# Mutations in an antibody Fv designed against barstar

Target, barstar: MDERREAIEIDLSAVTTPGELHTVLASALGFPDFYGRNWAAFWDAITGLVEMPRRLRLVGWAGFAAQLPDEARHLRGCLADALTQFPEWSAAVEAVEPSTAPDDGGW

Starting Fv, with each chain numbered sequentially: VH: QVQLQQWGAGLLKPSETLSLTCAVYGGSFSYDYWSWIRQPPGKGLEWIGEIYANGSANYNPSLKSRVTMSVDTSKNQFSLKVSSVTAADTAVYFCARSEFLTEALDVWGKGTTVTVSS VL: QSVLTQPPSASGTPGQRVSISCSGSSSNIGGNNVWWYQQLPGTAPKLLIFNNNKRPSGVPDRFSGSKSGTSASLAISGLRSEDEADYYCAAWDDSLSSWVFGTGTKVTVL

Predicted complex (target, then binder):
Amino acid sequence: MDERREAIEIDLSAVTTPGELHTVLASALGFPDFYGRNWAAFWDAITGLVEMPRRLRLVGWAGFAAQLPDEARHLRGCLADALTQFPEWSAAVEAVEPSTAPDDGGW
Amino acid sequence: QVQLQQWGAGLLKPSETLSLTCAVYGGSFSYDYWSWIRQPPGKGLEWIGEIYANGSANYNPSLKSRVTMSVDTSKNQFSLKVSSVTAADTAVYFCARSEFLTEALDVWGKGTTVTVSS
Amino acid sequence: QSVLTQPPSASGTPGQRVSISCSGSSSNIGGNNVWWYQQLPGTAPKLLIFNNNKRPSGVPDRFSGSKSGTSASLAISGLRSEDEADYYCAAWDDSLSSWVFGTGTKVTVL
């Protein structure tokens, strides 16, 4: 049994720029103030600087991925590589959509 | 454990609309992207597009003007329509799961042969 | 015209090593990961390699992938008759905003 947080939600629905993305990730996951705000720094943080939750929920994924497709791929790539290389300490990741917001995803 | 079963009409005339459906069994429909890929006779693979459970879709730009994908979350199904078909649309059509994190097409349907005659 | 170019064929005898190249550009392989798919005759493709060099469960370790610059390579060591298939690389292309597949390589076991 580990003592990590069971789940963290990260709300991506208001993210419109790469800078905003890194701010939201750093705040939600508790990255240190020296966080370099790039994908190499993100890798270092999630594999060596913070204790990742058992589950990571990415809220508003579809809208975020449509708006920032390159950033969405980099984020998924880092999370996938971490889970593959360090499965016992990395988060299981899921995408979640707001269920009641008719303008957010065309549902 | 995830399994895909696909179906649809296999013989079409030029200008008709191709319609295919793929059902998802043994896994969560809500987490992954659901893809269509086609393979003309004796040729390679071509990505058609992908759709997420909320209906958000990405299409191959070369096909985008004629392609529509949809989901029915109550049935765990996703569908492909290709309008105004020609002989160039003759192919085996596969549905597949694009795994959310790795983006790998790690589960495939058996394929549906579609022939566009004249 | 194909975005990812592969040799149309490759061959070897049982036990030999066969390599398949996949040539792309900075907008696809240069900035993105590479996937490989195996398609046995008359079947759907099967995932062989993801994220450049990772094998899913059930894929033998004689299959290996690598990536350098704008090119990728799949190697099959210890070639066996059941490896006779078509092999496709794949990558996301940033400029096209699309998945692209390689032209395909038919591997023949002599």

All structures and binding outcomes here are computational predictions, not measurements.

(1) Two heavy-chain mutations, N to F at position 54 and F to D at position 100, give a variant expected to be a much weaker binder than the start, which remains the reference. Heavy F100, in CDR-H3, originally packs against target L58, W61, R76 and A95, while heavy N54 is peripheral. The variant cannot be placed reliably, plausibly because a carboxylate suits this largely nonpolar patch poorly.

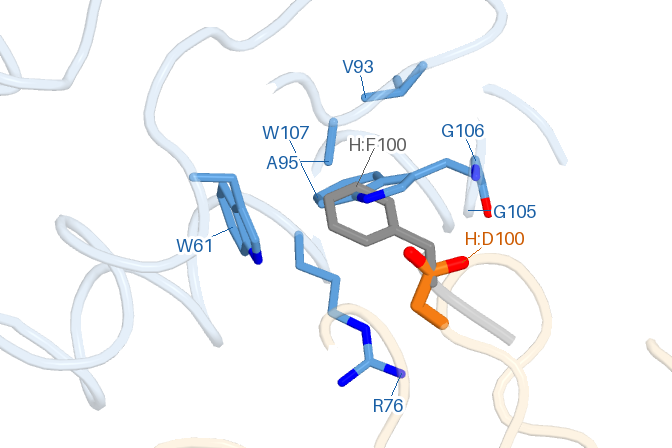
Heavy F to D at position 100 near target W61, R76 and A95, with the old side chain gray, the new one orange and target residues blue. In every panel, a dashed line is a polar contact in that particular model; the text counts only contacts that most of the models share.

(2) With A to Y at heavy position 53, in CDR-H2, the modelled interface improves greatly. Alanine only grazes target W107, whereas tyrosine rests against target E97. The added reach appears to outweigh a lost contact between heavy Y31 and target E94. This variant becomes the reference.

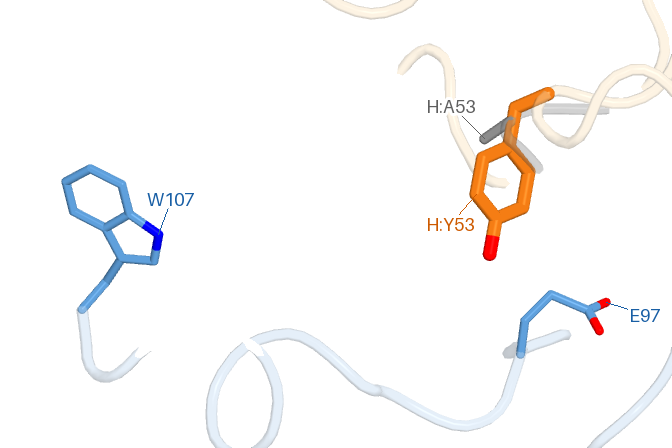
Heavy A to Y at position 53, with target E97 and W107.

(3) Combining E to Q at heavy position 103 with N to Y at light position 33 is predicted to be helpful, and both are kept. Heavy Q103 gives up salt bridges to target R73 and R76 but still lies against both and hydrogen-bonds to the R73 backbone. Light Y33, in CDR-L1, turns a glancing contact into packing and hydrogen bonds with target G77 and D81. Either mutation could account for the gain.

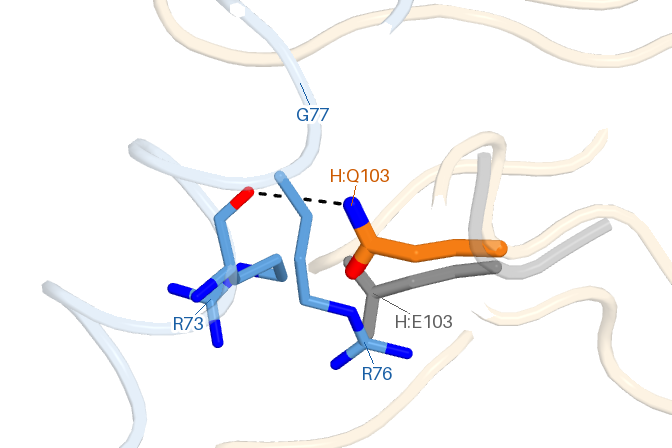
Heavy E to Q at position 103, with target R73, R76 and G77.

(4) On its own, F to L at heavy position 100 is expected to hurt severely and is discarded. Phenylalanine contacts target W61, R76 and A95; with leucine, no dependable binding mode emerges. Hydrophobicity alone seems insufficient, perhaps because a flat ring fits better against tryptophan and arginine.

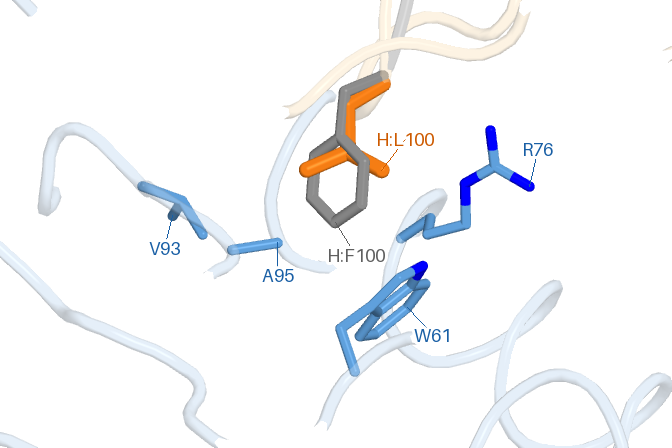
Heavy F to L at position 100, with target W61, R76 and A95.

(5) A variant with L to I at heavy position 101 and Q to R at heavy position 103 underperforms badly in silico and is dropped. In the reference, heavy L101 nestles among target R76, L79, A80 and V93. The new complex is uncertain: altered branching could spoil that fit, or target R73 and R76 could repel the added arginine.

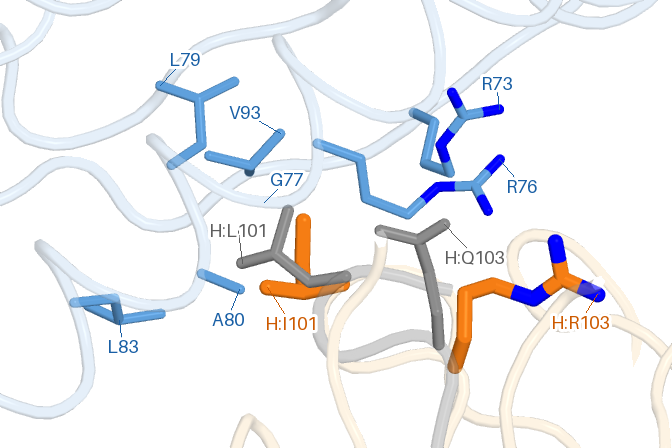
Heavy L to I at position 101 and Q to R at position 103, with target R73, R76, L79 and A80.

(6) The mutation K to Q at light position 54, in CDR-L2, is predicted to be harmless but brings no gain, so lysine stays. Glutamine keeps the contact with target T84 and loses the salt bridge to target D81, suggesting that this charge pair is dispensable.

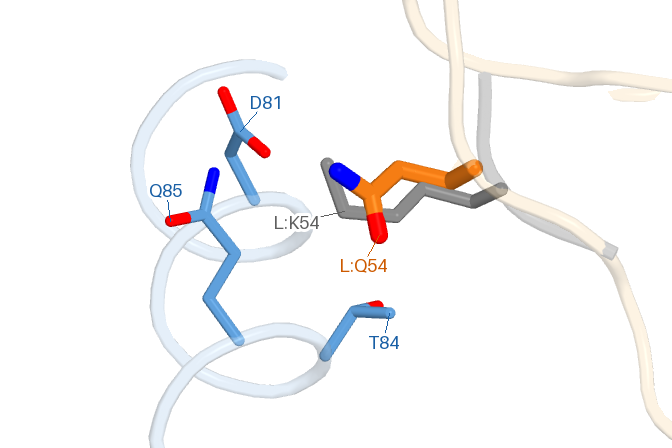
Light K to Q at position 54, with target D81, T84 and Q85.

(7) When Q to E at heavy position 103 accompanies W to D at light position 92, the modelled interface deteriorates sharply, and the reference stands. Both original residues lean on target R73, and the variant has no trustworthy placement. Because earlier designs accommodate heavy E103, suspicion falls on losing the light-chain tryptophan, although that mutation is not isolated.

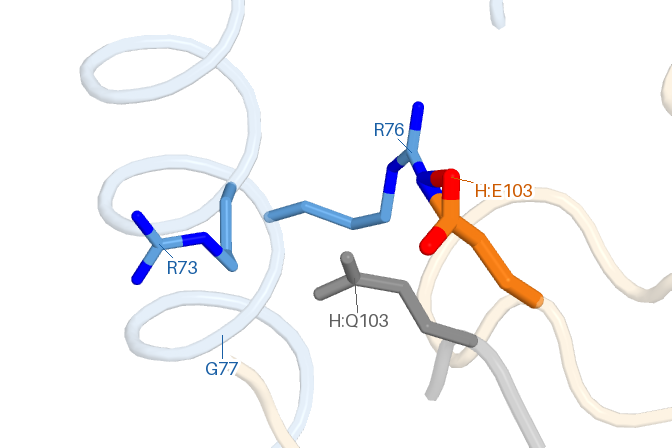
Heavy Q to E at position 103, with target R73, R76 and G77.

(8) Shortening L to V at heavy position 101 is predicted to be very harmful, so leucine is retained. Valine still touches target L79, A80 and V93 but no longer reaches R76. Leucine's extra length apparently matters for spanning this patch.

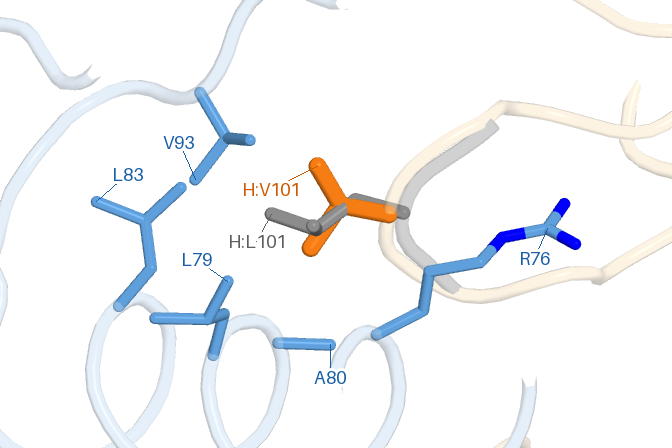
Heavy L to V at position 101, with target R76, L79, A80 and V93.

(9) The variant carrying F to V at heavy position 100 is expected to be a far weaker binder and is set aside. Its contacts cannot be assigned reliably, but a small branched side chain probably cannot cover target W61, R76 and A95 as the ring does.

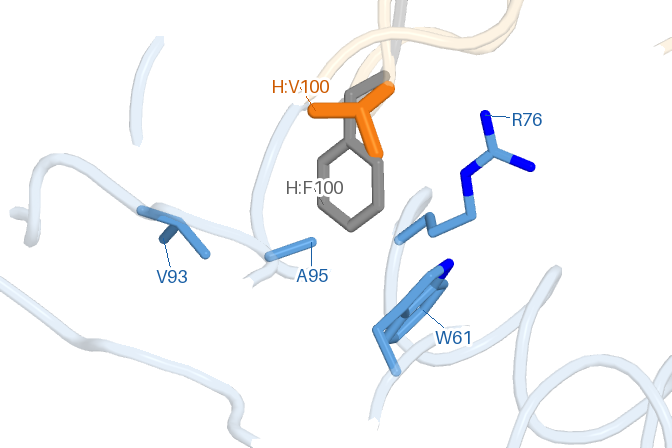
Heavy F to V at position 100, with target W61, R76 and A95.

(10) Lengthening D to E at light position 94, in CDR-L3, is expected to help and is carried forward. Aspartate has no persistent contact, while glutamate hydrogen-bonds to target H74 and lies against target D70 despite their like charges. Elsewhere, heavy E50 gains a salt bridge to target R73, and light W92 a hydrogen bond to target D70. Together these may offset the repulsion.

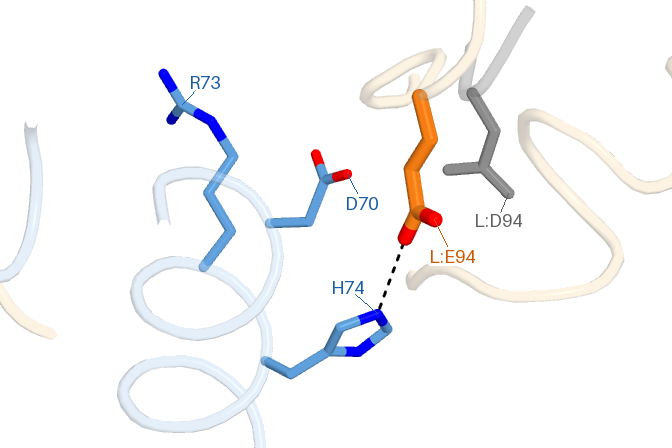
Light D to E at position 94, with target D70, R73 and H74.

(11) The reversion Y to N at light position 33 underperforms in silico, and tyrosine stays. Asparagine merely brushes target D81, forfeiting the packing and hydrogen bonds with target G77 and D81. This supports a contribution from light Y33 in variant 3.

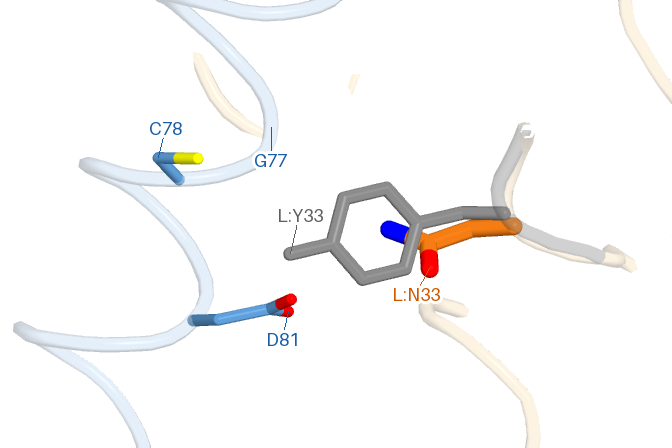
Light Y to N at position 33, with target G77, C78 and D81.

(12) In CDR-H1, Y to R at heavy position 33 is predicted to be strongly harmful and is rejected. Tyrosine's hydrogen bond to target W61 gives way to a positive charge beside target R73 and R76, making repulsion a likely cause. Heavy L101 also loses contact with target R76 and L79.

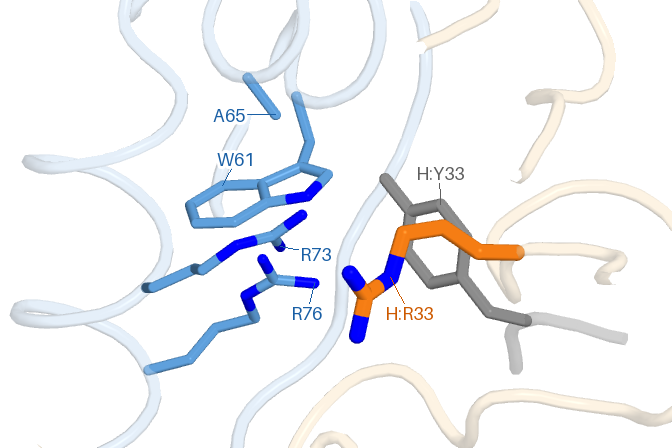
Heavy Y to R at position 33, with target W61, R73 and R76.

(13) With F to W at heavy position 100, predicted binding is essentially unchanged, and the reference keeps phenylalanine. Tryptophan preserves the contacts with target W61, R76 and A95 and extends to L58, V93 and E94. An aromatic ring seems to be the requirement, with extra bulk adding no clear benefit.

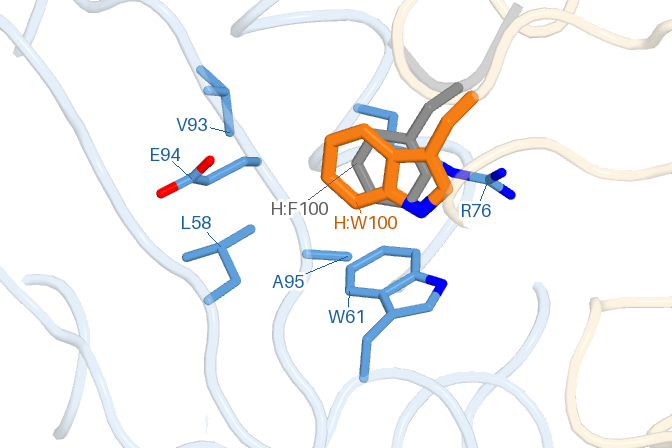
Heavy F to W at position 100, with target L58, W61, R76 and V93.

(14) Pairing Y to W at heavy position 31 with F to E at heavy position 100 is expected to hurt greatly, and neither is kept. Both original rings touch target A95, and the variant finds no convincing orientation. The other nonaromatic replacements of heavy F100 suggest that glutamate could explain this, leaving the effect of heavy W31 unknown.

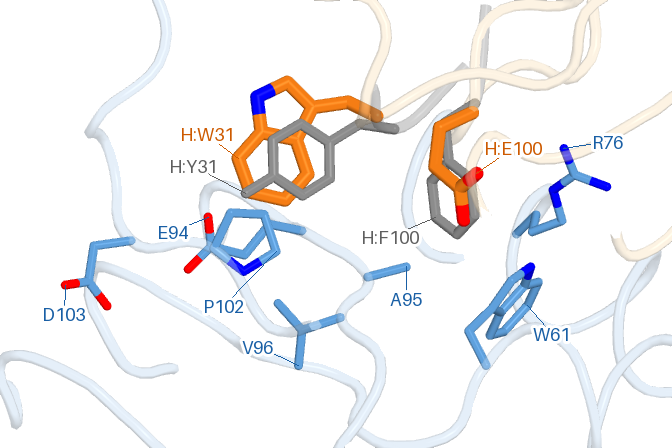
Heavy Y to W at position 31 and F to E at position 100, with target W61, R76, E94 and A95.

(15) A variant with N to V at heavy position 58 and N to Q at light position 51 outperforms the reference in silico and replaces it. Light Q51 keeps a hydrogen bond to the target G77 backbone, adds one to the D81 backbone, and packs against A80 and D81. Heavy N58 only skims target R73, and valine makes no lasting contact. The contacts point toward glutamine, but the mutations are not tested separately.

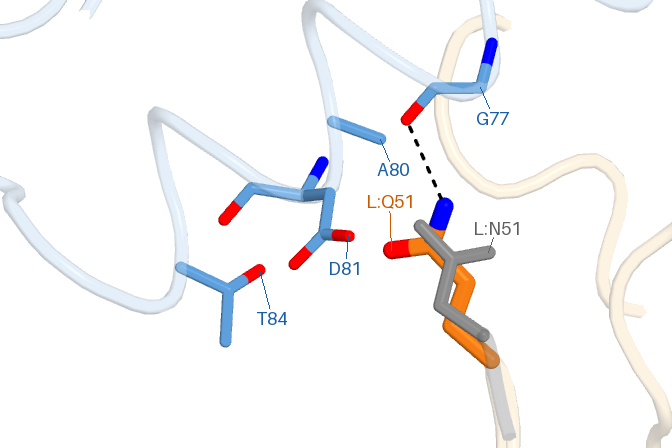
Light N to Q at position 51, with target G77, A80 and D81.

(16) After Y to E at heavy position 33 and Y to H at light position 33, the modelled interface deteriorates, so both tyrosines remain. Heavy E33 forms salt bridges with target R73 and R76 but loses the hydrogen bond to target W61. Light H33 still hydrogen-bonds to target D81 but no longer packs against it. Either loss may be responsible.

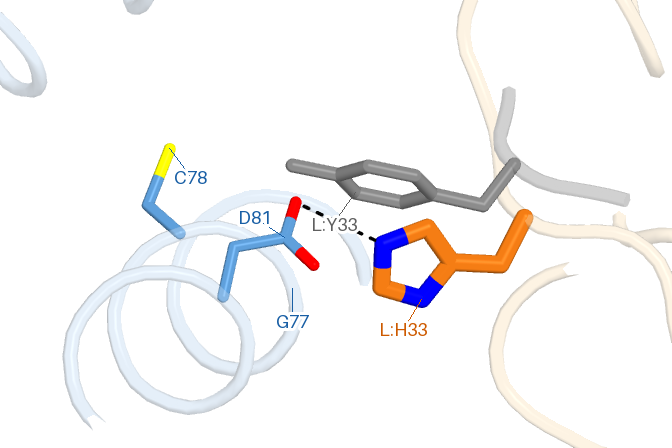
Light Y to H at position 33, with target G77, C78 and D81.

(17) Together, Y to E at heavy position 33 and N to F at light position 32 are predicted to be harmful and are not adopted. Heavy E33 again pairs with target R73 and R76, and light F32 packs against target R73 and H74, where asparagine hardly reaches H74. However, light Q51 loses its hold on target D81. The recurring decline suggests, without proving, that salt bridges cannot replace heavy Y33.

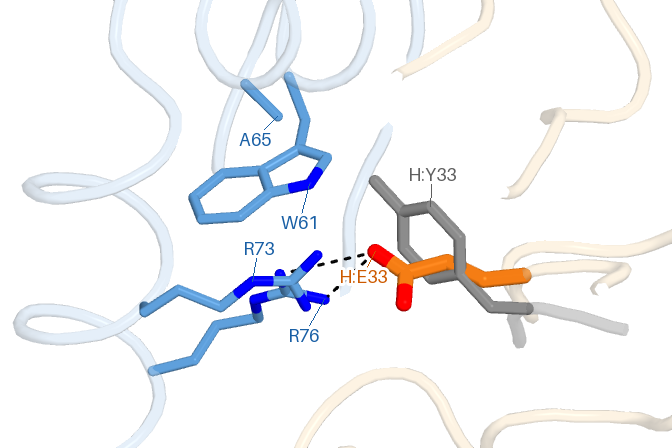
Heavy Y to E at position 33, with target W61, R73 and R76.

The best design is variant 15, which has a confidently modelled interface and is expected to be a much stronger binder than the start. Its new residues are heavy Y53, V58 and Q103 and light Y33, Q51 and E94.

Final Fv: VH: QVQLQQWGAGLLKPSETLSLTCAVYGGSFSYDYWSWIRQPPGKGLEWIGEIYYNGSAVYNPSLKSRVTMSVDTSKNQFSLKVSSVTAADTAVYFCARSEFLTQALDVWGKGTTVTVSS VL: QSVLTQPPSASGTPGQRVSISCSGSSSNIGGNYVWWYQQLPGTAPKLLIFQNNKRPSGVPDRFSGSKSGTSASLAISGLRSEDEADYYCAAWDESLSSWVFGTGTKVTVL

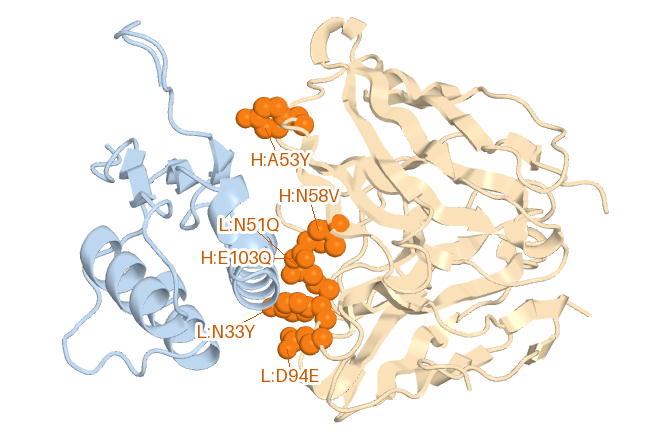
The final complex, with the target pale blue, the binder pale orange and side chains that differ from the start as orange spheres.

Against barstar, the predictions favor a CDR-H3 core with an aromatic ring at heavy 100, facing target W61, R76 and A95, and leucine at heavy 101, spanning target R76, L79, A80 and V93. Beside target R73 and R76, they favor tyrosine at heavy 33 and accommodate neutral glutamine at heavy 103, while light W92 appears worth preserving.

Around this core, they favor side chains long enough to both pack and hydrogen-bond: light Y33 and probably light Q51 at target G77 and D81, and light E94 at target D70 and H74. Tyrosine is also favored at heavy 53, although the final contacts do not explain why.

The changes to avoid are nonaromatic residues at heavy 100, a shorter side chain at heavy 101 and added positive charge near the target arginines. Trading heavy Y33 for an acid also looks unfavorable, even though salt bridges form.